# Reshaping a minibinder against a LytTR family regulator

A tyrosine on a β-strand, with a leucine close by, marks this site on a LytTR family transcriptional regulator from Hymenobacter. All structures and outcomes here come from computation, with nothing measured at the bench.

Target: MKATLPSSPSLPVRKTPARRLPSDQVPPSSPPLKRLLVKDQHKLFFIKVDDILYFEADGNYITLHTRQRTYLLYESLTQLEQRLDSSDFTRIHRSYLINLNYVEELEGYFNGEYLVKLTGGHTLKWTRFYRANAKDFLTKYQ

Starting binder: NVEEIARELIAFINDELATGKYTPAFEDKMQFAAQILSMIVDAYQAGNTKRVQDLINLFQRTLRRYQAEEDSYTPAEQEMLRELRQRAARLFQ

The predicted pose of the binder on its target:
Amino acid sequence: MKATLPSSPSLPVRKTPARRLPSDQVPPSSPPLKRLLVKDQHKLFFIKVDDILYFEADGNYITLHTRQRTYLLYESLTQLEQRLDSSDFTRIHRSYLINLNYVEELEGYFNGEYLVKLTGGHTLKWTRFYRANAKDFLTKYQ
Amino acid sequence: NVEEIARELIAFINDELATGKYTPAFEDKMQFAAQILSMIVDAYQAGNTKRVQDLINLFQRTLRRYQAEEDSYTPAEQEMLRELRQRAARLFQ
Repeated sequence: MKATLPSSPSLPVRKTPARRLPSDQVPPSSPPLKRLLVKDQHKLFFIKVDDILYFEADGNYITLHTRQRTYLLYESLTQLEQRLDSSDFTRIHRSYLINLNYVEELEGYFNGEYLVKLTGGHTLKWTRFYRANAKDFLTKYQ
Repeated sequence: NVEEIARELIAFINDELATGKYTPAFEDKMQFAAQILSMIVDAYQAGNTKRVQDLINLFQRTLRRYQAEEDSYTPAEQEMLRELRQRAARLFQ
């Protein structure tokens, strides 16, 4: 299989930094979630957020991809993102919210996109719409 | 009816997984499928017809996705998925 990566930055880059929420709009009235509750048949599972590799949206439901198994949760991805620690979780796709602590590789892809490899062999597309989040992530590790 | 079909599918999945003849990866897929079915039962009992239909659509998409990965399954797993899809057909009408 032939992989083509840009040898130099040829992607359009806005000079304008990623939009930041005004500080008065981000009051931490409650701490980020540590656990999510999932019901499966007659069991309740208390899922540690740190064990979640990524969230995948499908309609009104979210699949939780954990290190052990997958679970289904009724929640919007946008609402869930607001309840999680933004230093640990970021949106990379309209359907994917990933745990940055499990990123093993970022591979350059066409037009300012990346392929993201997570622990366990999961490969996801980081789309151009969310490229500011990729820049923020990479800046943290300089 | 929808609830009866979903309960029968859950029972089928649970009975098959109890045999212990499937890989952990396939068991995870079947447990996820059973969770969707369990949510269908809950939504049906709550009278939430829109949620029932949304969950049926999700279950159908999930089974299609599992079928597309058929090359990764053992022969027993392929047979279980085929049987599950056959039994589930009434749910998609």

Binder helix 2 lies across target residues R69 to L72 and reaches target K39 and Q41. Helix 3 covers that tyrosine, target Y61. Below, target residues are labeled as such; all others are the binder's.

## Trial 1: Q31R, F32Y, I36A

Q31 rests against target R69, F32 covers target T63 and T70 to L72, and I36 grazes target L72. The set is predicted to be favorable for binding and becomes the running best. Y32 keeps the ring contacts and adds a hydrogen bond to target T63, while R51 gains one to target Y74. These may outweigh placing R31 beside the like-charged target R69, though no change is isolated.

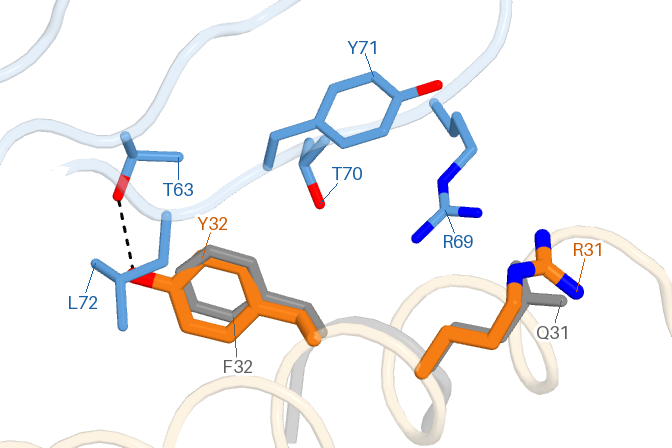
F32Y and Q31R, old side chains gray and new ones orange, with target T63 and R69 to L72 in blue. Dashes in these pictures mark polar contacts in a single prediction; some don't hold up in repeat predictions, and the text doesn't count them.

## Trial 2: D28N, Y32Q, R65W

D28 hydrogen-bonds to the backbone and side chain of target T70, Y32 bonds to target T63, and R65 brushes target D58. Against the running best, the predicted binding outcome is a large loss. No reliable pose emerges, perhaps because two neighboring anchors are altered together.

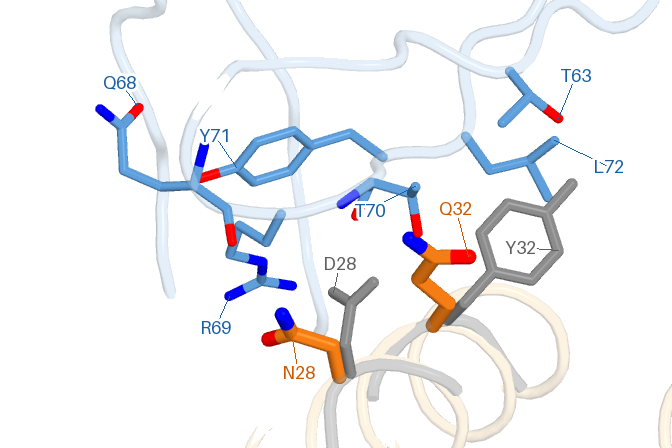
Y32Q and D28N overlaid on the earlier pose, near target T63, T70 and L72.

## Trial 3: N14Y, M39F, R61F

N14 bonds to target Q41, M39 lies on target Y61 and L72, and R61 pairs with target D58. Modeled affinity stands far below that of the running best. The placement is uncertain, so crowding by the new rings is only a guess.

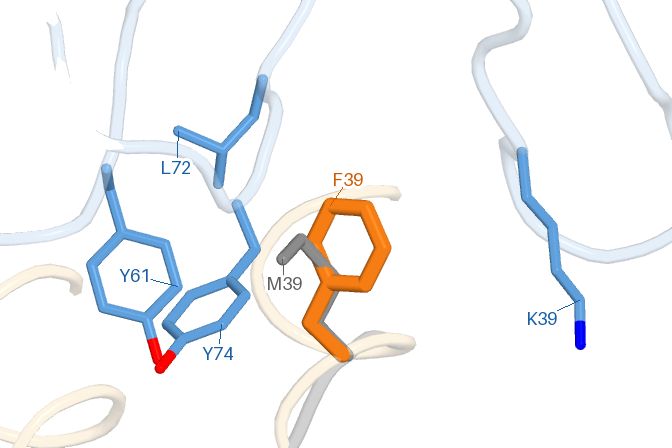
M39F overlaid on the earlier pose, near target Y61 and L72.

## Trial 4: N14M, D28E, S38I

N14 and S38 both meet target Q41, while D28 holds target T70. The changes are computed to be strongly unfavorable for binding. There is no trustworthy pose, but greasy side chains may suit the target's polar glutamine poorly.

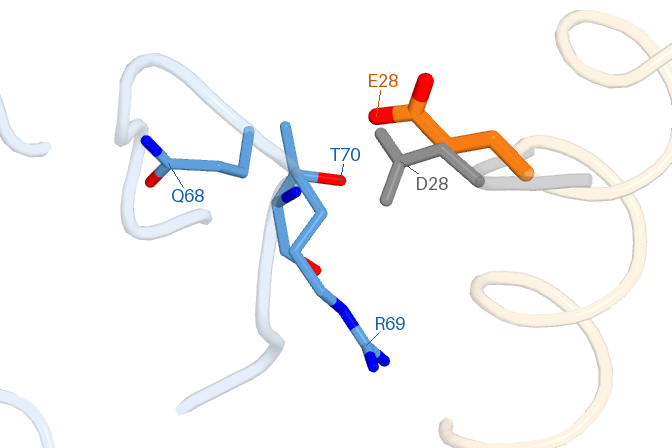
D28E beside target Q68, R69 and T70.

## Trial 5: D42N, L55A, L58M

D42 forms a salt bridge with target K39, and both leucines touch target Y61. The expected result for binding is a heavy loss. Neutral N42 loses the bridge and A55 hardly reaches the ring, although M58 still does. Lost charge pairing and thinner packing probably both contribute.

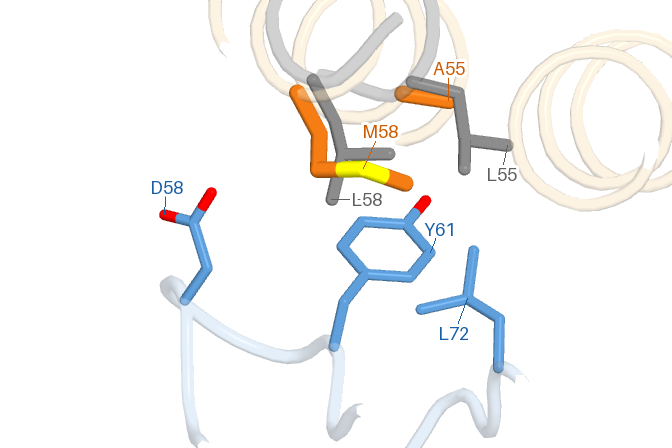
L58M and L55A with target D58, Y61 and L72.

## Trial 6: Q35R, M39K, L58W

Q35 hydrogen-bonds to the backbone of target K39 and L72, while M39 and L58 cover target Y61 and L72. Predicted affinity falls far below the running best's. The binder finds no dependable placement, plausibly because charge and bulk intrude on a snug patch.

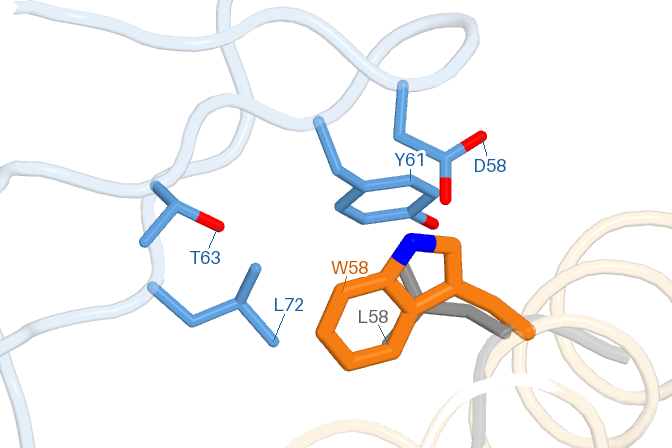
L58W overlaid on the earlier pose, near target D58, Y61 and L72.

## Trial 7: D28N, R51E, L55S

D28 bonds to target T70, R51 bonds to target Y74, and L55 leans on target Y61. The combination is modeled as unfavorable for binding. S55 gains hydrogen bonds to target Y61, but positions 28 and 51 lose theirs. Asparagine's amide seems a poor substitute for aspartate's two accepting oxygens.

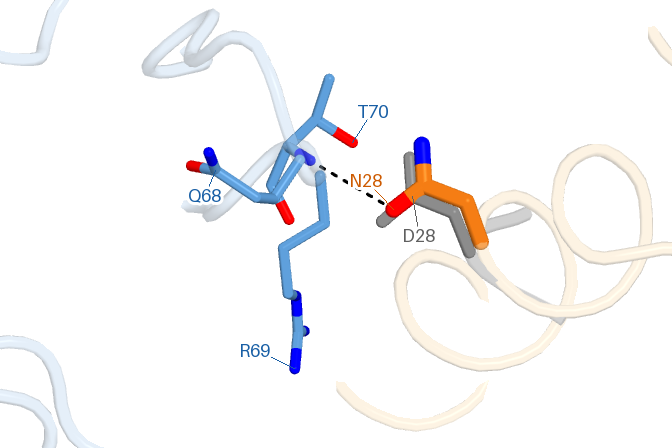
D28N beside target R69 and T70.

## Trial 8: D42E, L55K

D42 pairs with target K39, and L55 sits against target Y61. Relative to the running best, the computed binding outcome is a loss. The salt bridge survives and K55 bonds to target Y61, yet contacts with target R69, T70 and Y74 drop away elsewhere. The longer side chains may nudge the binder out of register.

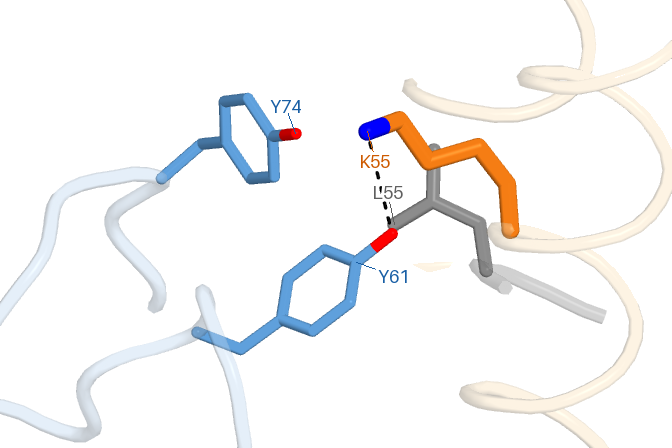
L55K with target Y61 and Y74.

## Trial 9: S38R, R51Y, R61V

S38 touches target Q41, R51 engages target Y74, and R61 bridges to target D58. Expected affinity ends up far below that of the running best. No convincing pose is available to explain it, though valine cannot keep the salt bridge.

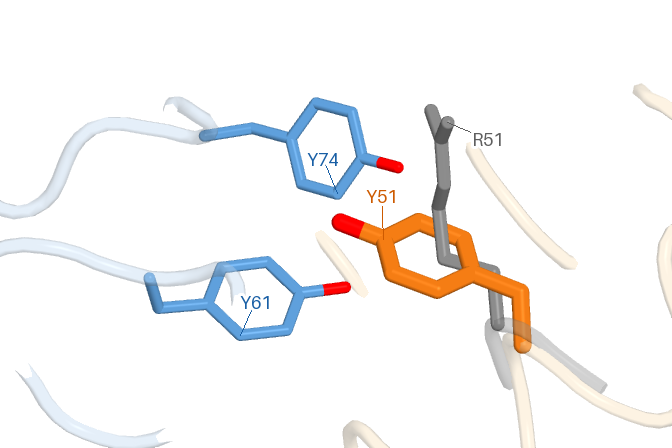
R51Y overlaid on the earlier pose, near target Y61 and Y74.

## Trial 10: Q35R, L55I

Q35 links the backbones of target K39 and L72, and L55 contacts target Y61. The pair is predicted to be very unfavorable for binding. As in the other Q35R variant, the pose is unresolved. Glutamine both donates and accepts hydrogen bonds, whereas arginine's side chain only donates, which may matter here.

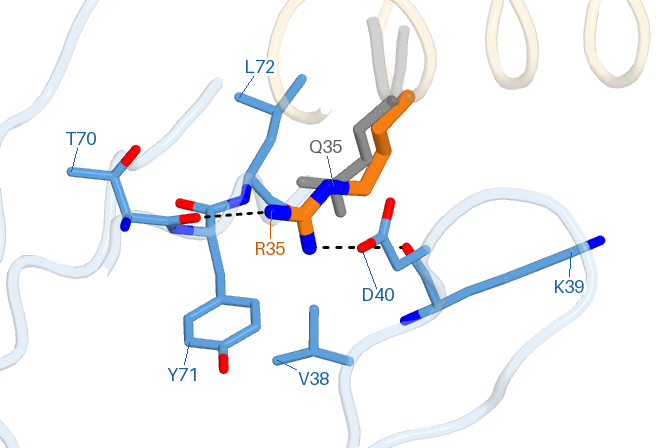
Q35R among target V38 to D40 and T70 to L72.

## Trial 11: D28E, R51K

D28 grips target T70, and R51 bonds to target Y74. The modeled binding outcome is a large loss. E28 keeps its hydrogen bonds, but K51 makes none, and Y32 slips off target T70 and Y71. Glutamate's extra carbon may displace helix 2, so even conservative swaps deserve caution.

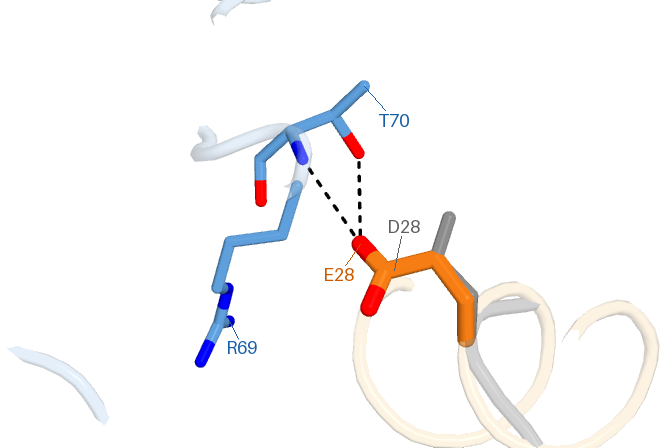
D28E near target R69 and T70, with the old binder overlaid on the new pose.

## Trial 12: R51Q, F59L, L81F

R51 lies against target Y74 and bonds to it; F59 and L81 make no lasting target contact. Predicted affinity stands above that of the running best, so all three changes carry forward. Q51 trades target Y74 for a hydrogen bond to target Y61. L59 and F81 remain off the interface but could help by adjusting how the helices fit together.

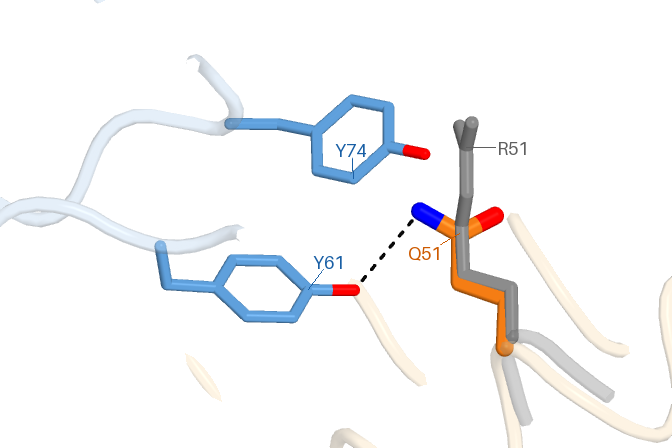
R51Q with target Y61 and Y74.

## Trial 13: E4R, D54E

E4 has no stable target partner, and D54 only skims target N60 and Y61. The pair is computed to be favorable for binding and joins the running best. E54 now presses on target Y61 and hydrogen-bonds to it. Its added reach is a likely reason, although R4, still without a partner, could contribute indirectly.

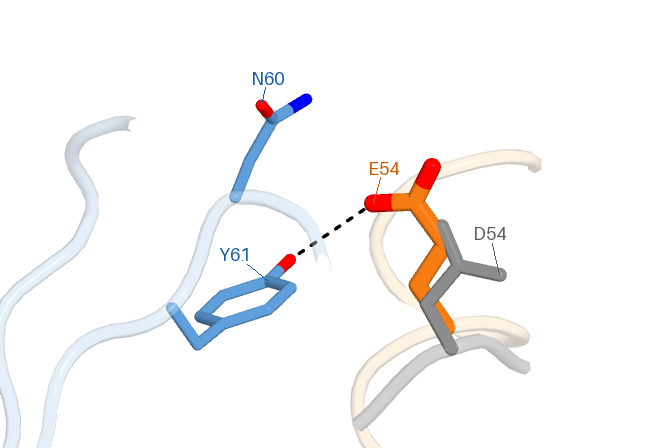
D54E with target N60 and Y61.

## Trial 14: D28A, E54D

D28 bonds to target T70, and E54 to target Y61. Compared with the running best, binding takes a large predicted loss. A28 cannot make the side-chain hydrogen bonds and D54 scarcely reaches the tyrosine, which probably loosens both interface helices.

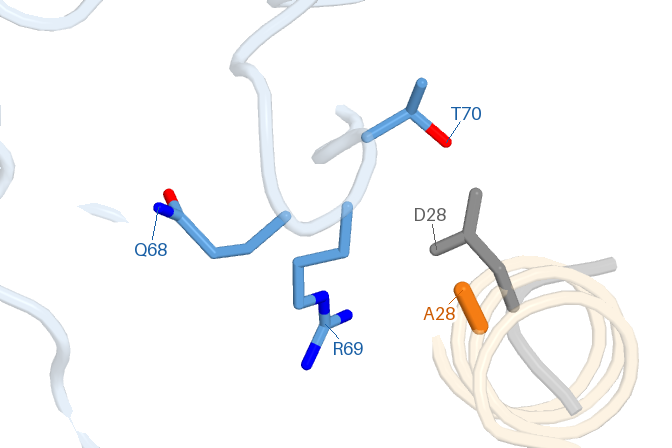
D28A beside target R69 and T70.

## Trial 15: Y32V, L55A, L58Q

Y32 bonds to target T63, both leucines cover target Y61, and L58 also meets target L72. Computed affinity sits below the running best's. V32 loses target T63, Q58 loses target L72, and Q51 and E54 release target Y61. New hydrogen bonds from E54 and the A55 backbone apparently do not compensate.

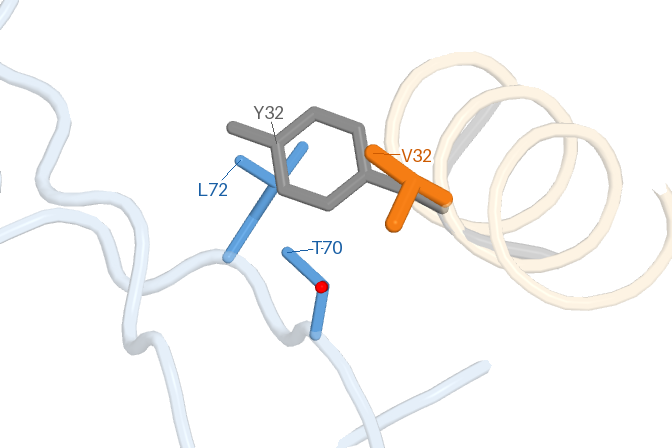
Y32V near target T70 and L72, with the old binder overlaid on the new pose.

## Trial 16: E54R, L58G

E54 and L58 both contact target Y61, with L58 also on target L72. These changes are expected to be unfavorable for binding. R54 merely grazes target Y74, and G58 hardly meets target Y61. Other residues move onto that ring, but presumably cannot replace the glutamate's bond and the leucine's bulk.

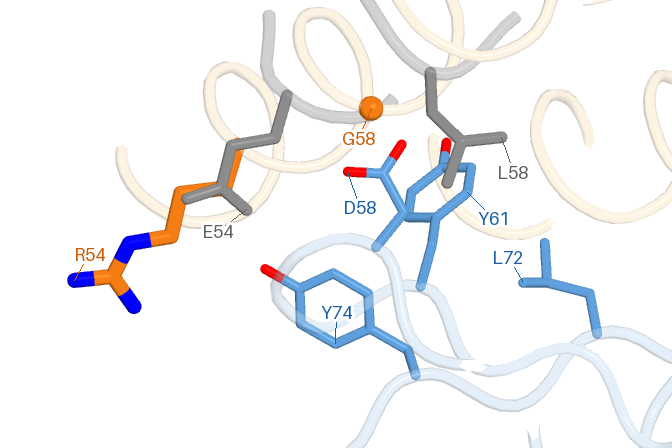
L58G and E54R with target Y61, L72 and Y74.

## Trial 17: N14R, Y32Q, E54D

N14, Y32 and E54 hydrogen-bond to target Q41, T63 and Y61, respectively. The predicted binding outcome is a steep loss. R14 disengages and D54 falls short. Q32 keeps the bond to target T63 without the ring's packing, suggesting that tyrosine offers more than its hydroxyl.

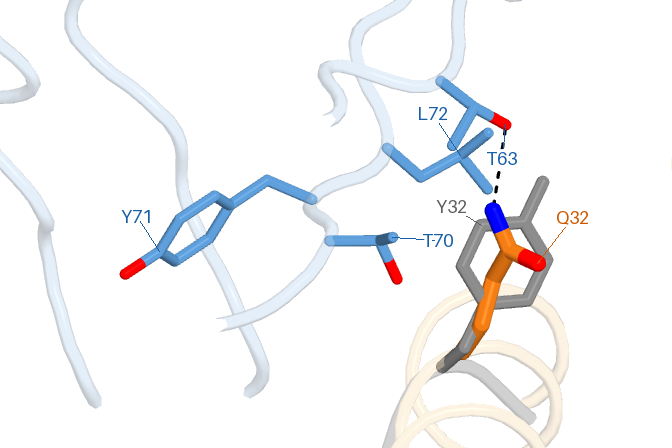
Y32Q with target T63 and T70 to L72.

## The final design and what this target wants

The overall best comes from trial 13 and carries E4R, Q31R, F32Y, I36A, R51Q, D54E, F59L and L81F. It is predicted to bind far better than the start, with a confidently modeled interface.

Final binder: NVERIARELIAFINDELATGKYTPAFEDKMRYAAQALSMIVDAYQAGNTKQVQELINLLQRTLRRYQAEEDSYTPAEQEMFRELRQRAARLFQ

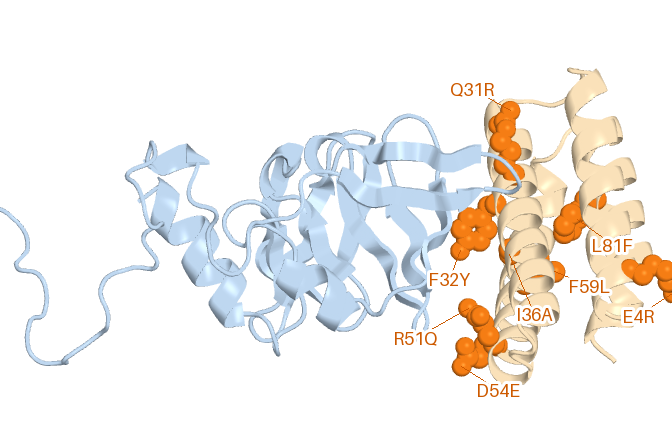
The final complex, with the target pale blue, the binder pale orange and side chains that differ from the start as orange spheres.

Because changes came in groups, preferences at single positions are inferences. On helix 2, the predictions favor a short carboxylate at 28 for target T70, a tyrosine at 32 for target T63 and L72, and a glutamine at 35 for the target backbone. Around target Y61, they favor hydrophobic M39, L55 and L58, rimmed by Q51 and E54, which are long enough to hydrogen-bond to it. At the edges, they favor keeping D42 and R61 paired with target K39 and D58, and the small, polar N14 and S38 beside target Q41.

The designs predicted to fare best avoid lengthening or neutralizing D28, removing the ring at 32, putting positive charge at 35 or 39, and swapping the leucines at 55 and 58 for small or polar residues.